# Fitting a helical minibinder to a Eubacteriales phosphoesterase

This site on a Eubacteriales phosphoesterase mixes oily and charged chemistry. Tryptophan, leucine and isoleucine side chains lie among arginines and carboxylates, so a binder has to cover nonpolar surface while leaving the charges with water or a partner. All structures and binding outcomes here are predictions from modeled complexes, not measurements.

Target sequence: MKIGILSDTHLSAGGILPRQVWESLADTEIILHAGDILTEDLLRDLALIAPVYAVLGNCDRNIEGLPSKRVLCCGKFKIGLTHGHLGAGKDTPDRAYHLFDGDQVDIIVFGHSHIPYQEVRNGVILFNPGSPTQKRGQEYYSIGILTINEEAENKEKAIRMNHIFFGRG

Starting 86-residue minibinder: QLVERLKSYGKIRKYLEEIANIEEGREALKEIDEAYERGDISKAIGILIAVFFAYVVYPNPEDPETEELRRELEEAIKELKREAKQ

Co-folded model of the target and the binder:
Amino acid sequence: MKIGILSDTHLSAGGILPRQVWESLADTEIILHAGDILTEDLLRDLALIAPVYAVLGNCDRNIEGLPSKRVLCCGKFKIGLTHGHLGAGKDTPDRAYHLFDGDQVDIIVFGHSHIPYQEVRNGVILFNPGSPTQKRGQEYYSIGILTINEEAENKEKAIRMNHIFFGRG
Amino acid sequence: QLVERLKSYGKIRKYLEEIANIEEGREALKEIDEAYERGDISKAIGILIAVFFAYVVYPNPEDPETEELRRELEEAIKELKREAKQ
Repeated sequence: MKIGILSDTHLSAGGILPRQVWESLADTEIILHAGDILTEDLLRDLALIAPVYAVLGNCDRNIEGLPSKRVLCCGKFKIGLTHGHLGAGKDTPDRAYHLFDGDQVDIIVFGHSHIPYQEVRNGVILFNPGSPTQKRGQEYYSIGILTINEEAENKEKAIRMNHIFFGRG
Repeated sequence: QLVERLKSYGKIRKYLEEIANIEEGREALKEIDEAYERGDISKAIGILIAVFFAYVVYPNPEDPETEELRRELEEAIKELKREAKQ
């Protein structure tokens, strides 16, 4: 199972993802968007490839029907999806982590900081894909790819999360 | 010859002709057919979306004609995904 992960695309009307993003997502079965989308057109356009699950970011004002938090089941694993702007933690990873305290998730996907990030905390994988369009202080733009091998012996071997880094194309 | 088959869609046909007048567009259309011929249907889909969005949809964000193009692209991609599953 291959899952595409985006966040913080910040595309206004008429904006488009770089070609490398479309090519990298083209064989995914599910696409997750961790918020700061800005226009519904992006979600519709991503849905040409695969089912899209998204949450609201702090800059999203006009996208109806999206929650601030999701828990998704993918194979045997639970994925928490949030933007990372909610909660009382001192930084974005802490806020995202504690938002799912009662949900027993295996993976937390978040955004907000535009910083590609991966950490394991108490057996939970924290993942921020970065941004494919607004790298800010980062050297590269990025997205995330999650691969789940349900035939694997354990969670560590079943779950592979990677960033795809690219320059302005 | 996926690009030729796609011309059965009216809006896709129109914009394929416009894309083919651009050097980078011609190169992308060739890449689509090459990916399709080697069985890499997912790559063909990815390039197809990217080229139509870059050269048609993005430059004309409020043109109602691009809504019909999006509908045709959706139908074409559904057929390609069914083909990739066989």

Initially, the binder's helix 4 lays Ile49, Ala50 and Phe53 across the patch around target Trp22 and Leu48. Helix 5 also touches target Leu48, and its Glu67 and Arg70 form salt bridges with target Arg44 and Asp45, respectively.

Each mutant is made from and compared with the template, the best design so far. Residues belong to the binder unless marked as the target's.

## 1. Glu74→Val

Glu74→Val ranks about level with the starting design, which remains the template. Both side chains rest against target Leu48 from helix 5, so this contact seems not to need a carboxylate.

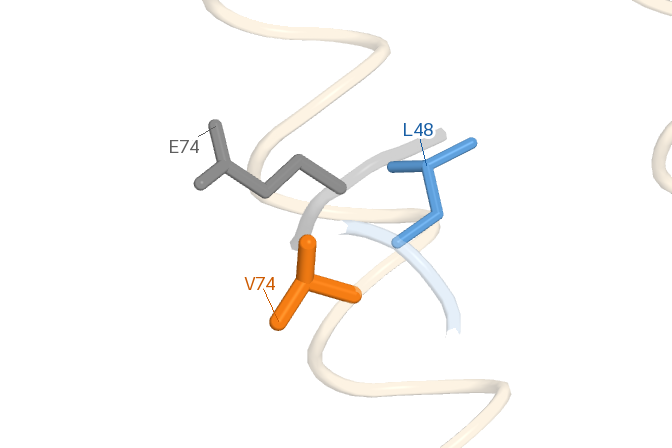
Glu74→Val is shown beside target Leu48, with the old side chain gray, the new one orange and the target residue blue. Throughout, dashed lines are the polar contacts of just the one model drawn; the text follows the consensus of the predictions, so the two can differ.

## 2. Glu18→Arg + Ile49→Arg + Ile77→Leu

Glu18→Arg + Ile49→Arg + Ile77→Leu is a far poorer predicted binder and is discarded. In the template, Glu18 makes no lasting target contact, Ile77 touches target Leu48, and Ile49 nestles among the target's Trp22, Leu48 and Ile49. The mutant cannot be placed reliably on the target. Burying a charge at position 49 is the likeliest cause, though that mutation is not tested alone.

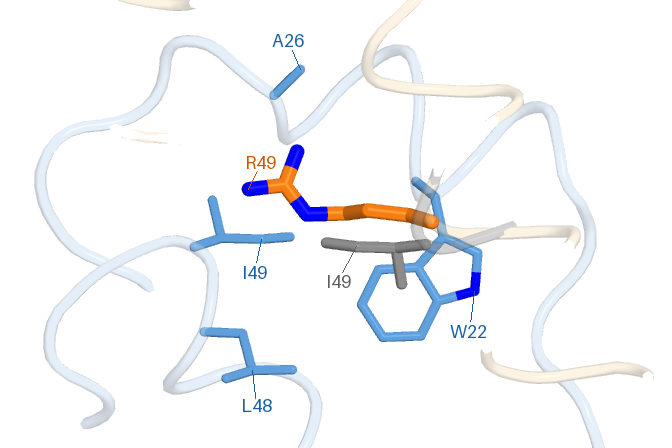
The binder's Ile49→Arg appears with the target's Trp22, Ala26, Leu48 and Ile49.

## 3. Phe53→Leu

Phe53→Leu ranks far better and becomes the template. On helix 4, the phenylalanine lies against target Asp45 and Leu48, whereas leucine meets target Trp22 and Asp45. Tyr58, in the following loop, gains a hydrogen bond to target Asp45, while Lys43 and Ile45 reach target Glu23 and Ala26, respectively. Although Glu74 eases off target Leu48, the smaller side chain may let helix 4 seat more comfortably.

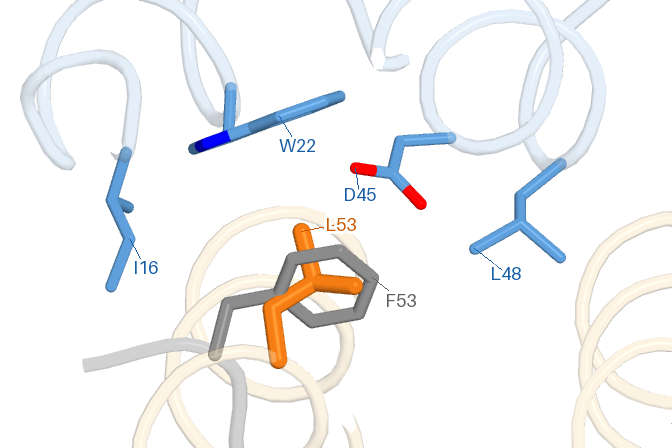
Phe53→Leu is drawn among target Ile16, Trp22, Asp45 and Leu48.

## 4. Ile49→Leu

With Ile49→Leu the design is less likely to bind, by the model, so isoleucine stays. Leucine touches the same target residues, Trp22, Leu48 and Ile49, but the binder's Ile77 loses target Leu48. Moving the side chain's branch point may disturb the neighboring packing, suggesting that shape matters here as well as hydrophobicity.

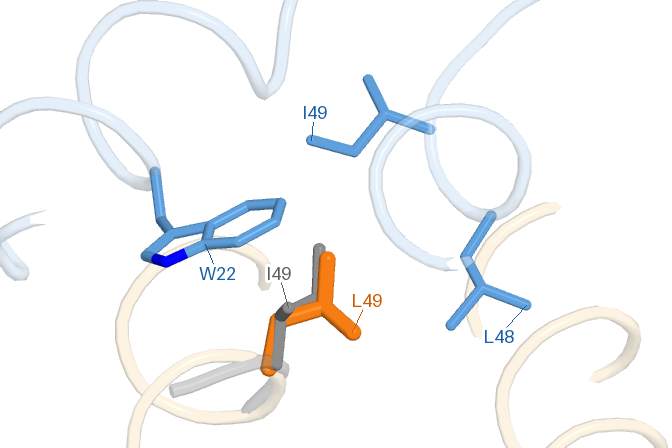
The binder's Ile49→Leu is shown against the target's Trp22, Leu48 and Ile49.

## 5. Ala50→Thr + Ala54→Arg + Glu74→Gln

Ala50→Thr + Ala54→Arg + Glu74→Gln is a better predicted binder, and all three mutations enter the template. The old residues only graze the target. Now, on helix 4, Thr50 presses against target Arg19 and Trp22, and Arg54 lies on target Ile16. Gln74 touches target Leu48 and hydrogen-bonds to the backbone of target Ala47. Fuller packing plausibly explains the gain, but this mutant alone cannot apportion it.

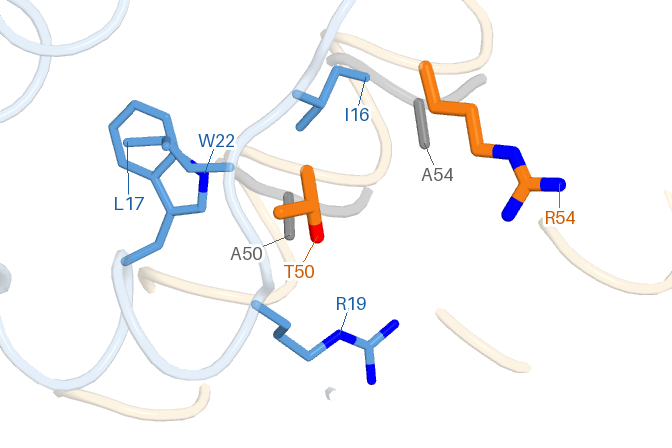
Ala50→Thr + Ala54→Arg is shown with target Ile16, Leu17, Arg19 and Trp22.

## 6. Lys43→Asn

Lys43→Asn leaves the ranking essentially unchanged and is not kept. Asparagine preserves this helix 4 contact with target Glu23 and adds a hydrogen bond to it. However, Asp40 now approaches the same carboxylate, and the repulsion may offset any benefit.

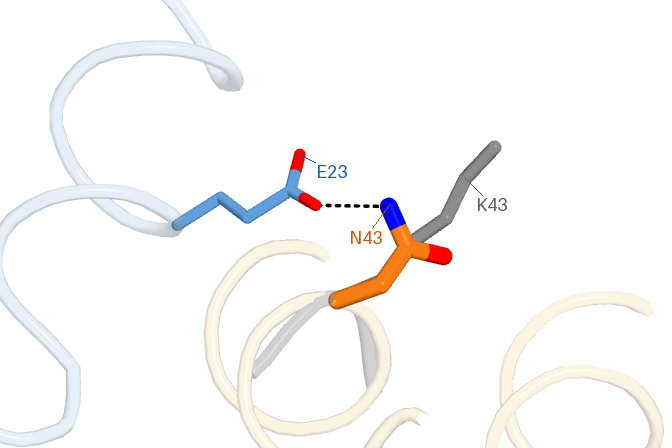
Lys43→Asn appears next to target Glu23.

## 7. Glu67→Asp

Glu67→Asp is about as likely to bind as the template, by the model, and Glu67 stays. Aspartate is one methylene shorter yet still forms the salt bridge with target Arg44, whose flexible side chain can presumably accommodate either acid.

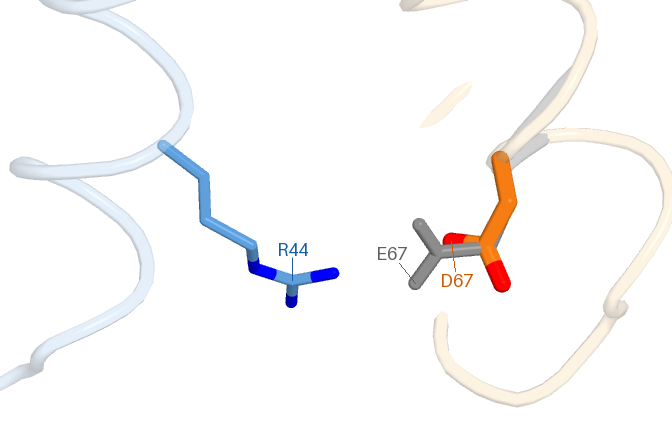
Glu67→Asp is drawn with target Arg44.

## 8. Leu53→Phe

The reversion Leu53→Phe ranks worse, so leucine is retained. In this template Leu53 contacts target Ile16 and Asp45, while the ring trades target Ile16 for target Trp22 and Leu48. Meanwhile, the binder's Ile49 loses target Leu48 and Tyr58 loses target Asp41. Phenylalanine appears to make its contacts at its neighbors' expense.

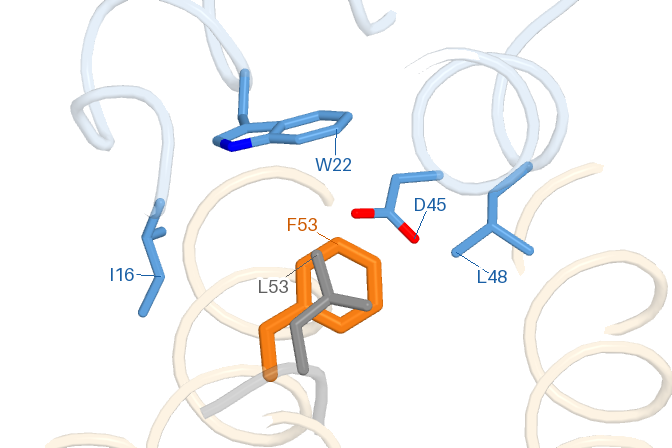
Leu53→Phe is shown among target Ile16, Trp22, Asp45 and Leu48.

## 9. Gly10→Pro + Glu72→Gln + Gln74→Glu

Gly10→Pro + Glu72→Gln + Gln74→Glu is a comparable predicted binder, and the template stands. Positions 10, on helix 2, and 72, on helix 5, have no persistent target contact before or after. Glu74 gives up the backbone hydrogen bond to target Ala47 but still leans on target Leu48, leaving the interface much as it was.

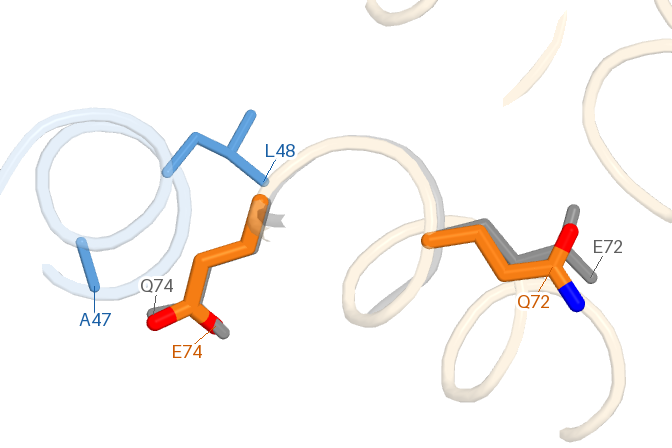
Glu72→Gln + Gln74→Glu appears with target Ala47 and Leu48.

## 10. Leu53→Phe + Gln74→Asn + Lys85→Arg

By the model, Leu53→Phe + Gln74→Asn + Lys85→Arg is far less likely to bind, and it is dropped. With phenylalanine back, Ile49 and Tyr58 suffer the same losses as in mutant 8. Asn74 hydrogen-bonds to the backbone of target Leu48, replacing glutamine's bond and packing. Position 85 only skims target Glu29 either way. Phenylalanine probably explains part of the loss, and the shorter amide may add to it.

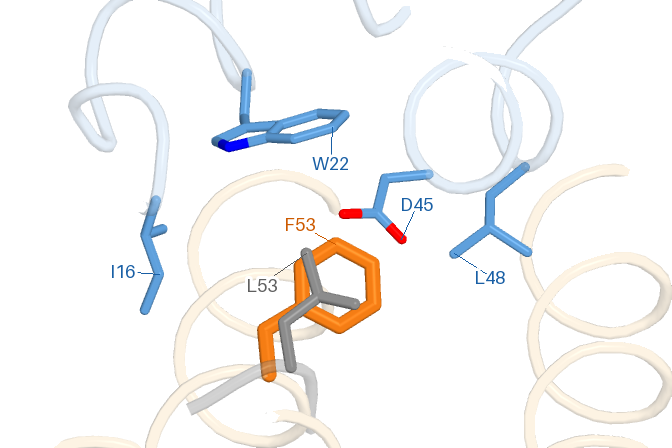
Leu53→Phe is drawn with target Ile16, Trp22, Asp45 and Leu48.

## 11. Gln74→Glu

On its own, Gln74→Glu ranks about the same, and glutamine remains. Contact with target Leu48 survives, while the hydrogen bond to the backbone of target Ala47 disappears at no evident cost. This suggests that the gain in mutant 5 comes from Thr50, Arg54 or both.

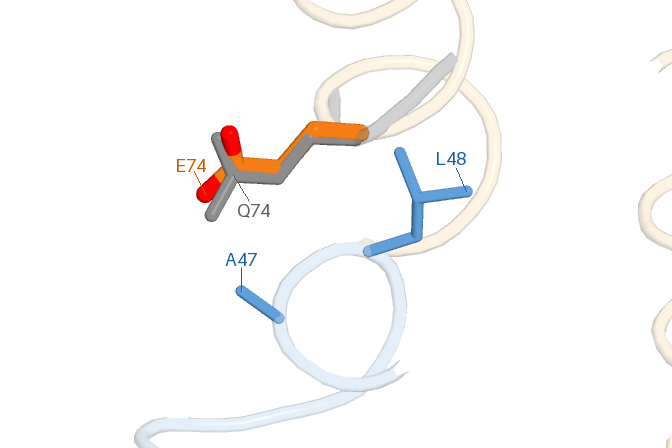
Gln74→Glu is shown beside target Ala47 and Leu48.

## 12. Gln74→Ser

Gln74→Ser makes little difference to predicted binding and is not adopted. Serine also lacks the bond to target Ala47 but still reaches target Leu48, which Arg70 now touches too. Position 74 apparently accepts quite different side chains that keep this contact.

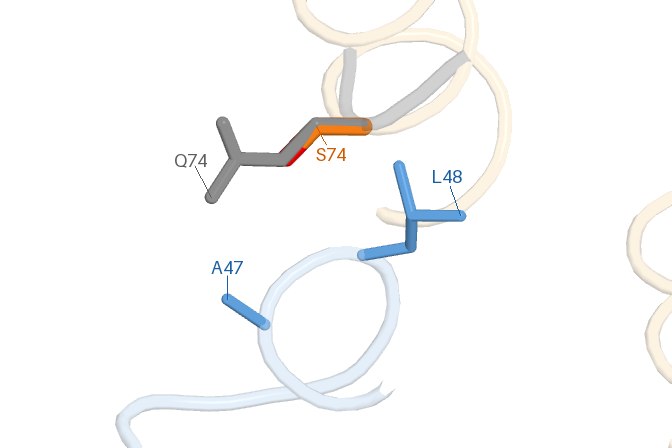
Gln74→Ser is drawn beside target Ala47 and Leu48.

## 13. Arg54→Lys + Arg70→Glu + Leu73→Glu

Arg54→Lys + Arg70→Glu + Leu73→Glu ranks far worse and is rejected. The binder shifts, and none of the new residues holds a stable target contact. Position 54 leaves target Ile16, position 73 no longer brushes target Leu48, and the salt bridges to target Arg44 and Asp45 are gone. New acids on helix 5 would plausibly repel target Asp45 in the old orientation, though the mutations cannot be judged separately.

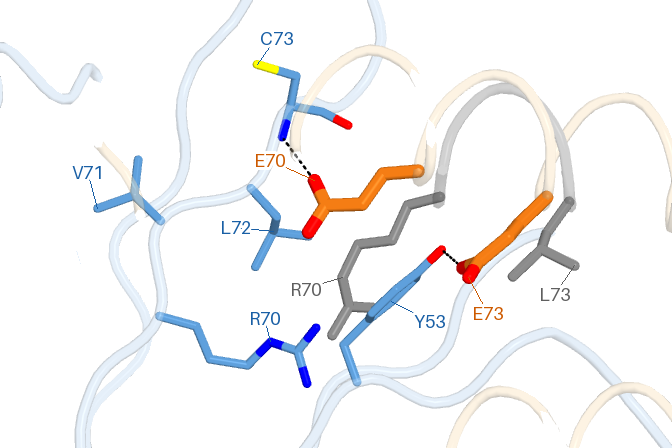
The binder's Arg70→Glu + Leu73→Glu is shown, with the old binder overlaid on the new pose, near the target's Tyr53, Arg70, Val71, Leu72 and Cys73.

## 14. Glu31→Asp + Leu53→Asp + Arg54→Met

Glu31→Asp + Leu53→Asp + Arg54→Met gives a much poorer predicted binder, so the template holds. Shortening Glu31, on helix 3, breaks its salt bridge with target Arg19. Asp53 abandons target Ile16 and puts a negative charge beside target Asp45, while Met54 keeps arginine's contact with target Ile16. The aspartates are therefore the likelier culprits.

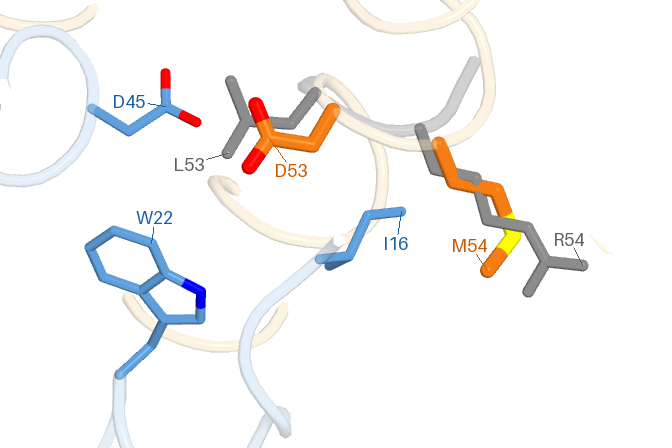
Leu53→Asp + Arg54→Met appears with target Ile16, Trp22 and Asp45.

## 15. Ile45→Val

Ile45→Val ranks alongside the template and is not carried forward. Both β-branched residues reach target Ala26 from helix 4, so isoleucine's extra carbon seems dispensable.

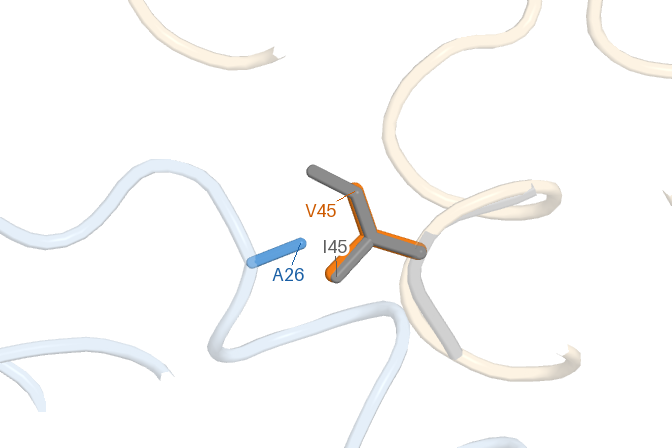
Ile45→Val is shown next to target Ala26.

## 16. Lys43→Asn + Ile47→Glu + Thr50→Arg

The model makes Lys43→Asn + Ile47→Glu + Thr50→Arg less likely to bind, and it is set aside. Target Arg19 gains a hydrogen bond from Asn43 and a salt bridge from Glu47. However, it loses isoleucine's nonpolar contact, and Arg50 hardly reaches it and leaves target Trp22. Since Lys43→Asn alone is neutral, lost packing at 47 or 50 probably outweighs the new polar bonds.

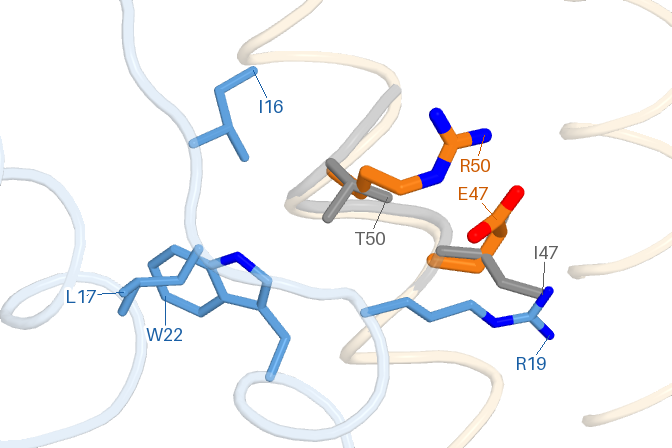
Ile47→Glu + Thr50→Arg is drawn with target Ile16, Leu17, Arg19 and Trp22.

## 17. Ser42→Thr + Lys43→Leu + Thr50→Ser

Ser42→Thr + Lys43→Leu + Thr50→Ser is a poorer predicted binder and is not kept. On helix 4, Thr42 sits more firmly against target Ala26 and Asp27, and Leu43 still meets target Glu23. Ser50, lacking threonine's methyl group, keeps target Arg19 but loses target Trp22. That loss echoes mutant 16 and may be the cause, although neither mutant isolates it.

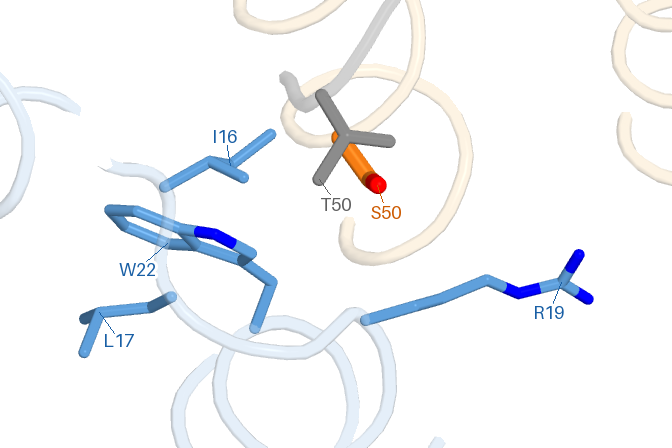
Thr50→Ser is shown with target Ile16, Leu17, Arg19 and Trp22.

## The best design and what the target favors

The best design is mutant 5, which carries Ala50→Thr + Phe53→Leu + Ala54→Arg + Glu74→Gln. It ranks far better than the start, and its interface is predicted with confidence.

Final sequence: QLVERLKSYGKIRKYLEEIANIEEGREALKEIDEAYERGDISKAIGILITVFLRYVVYPNPEDPETEELRRELQEAIKELKREAKQ

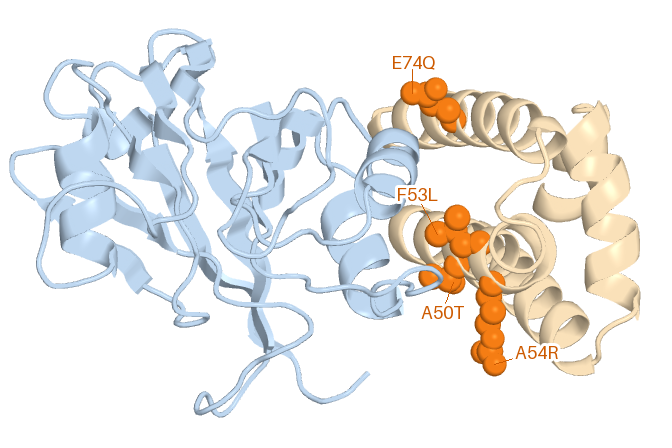
The final complex shows the target in pale blue and the binder in pale orange, with side chains changed from the start as orange spheres.

The predictions favor closely fitted, moderately sized side chains on helix 4 against target Ile16, Trp22 and Leu48. The clearest preferences are leucine over phenylalanine at 53 and isoleucine over leucine at 49. Thr50 and Arg54 are favored as a pair, apparently for reaching surface that alanines scarcely touch.

Around this core, the favored design pairs Glu31 with target Arg19, an acid at 67 with target Arg44, and Arg70 and Tyr58 with target Asp45. Nonpolar Ile47 and Ile77 cover target Arg19 and Leu48, respectively. The individual worth of these contacts is less certain, while positions 43, 45 and 74 tolerate every single mutation tried.

On the evidence of combined mutations, the predictions argue against putting charge at 49 or 53, placing acids at 70 and 73, and giving up the packing at 47 and 50, even in exchange for a salt bridge.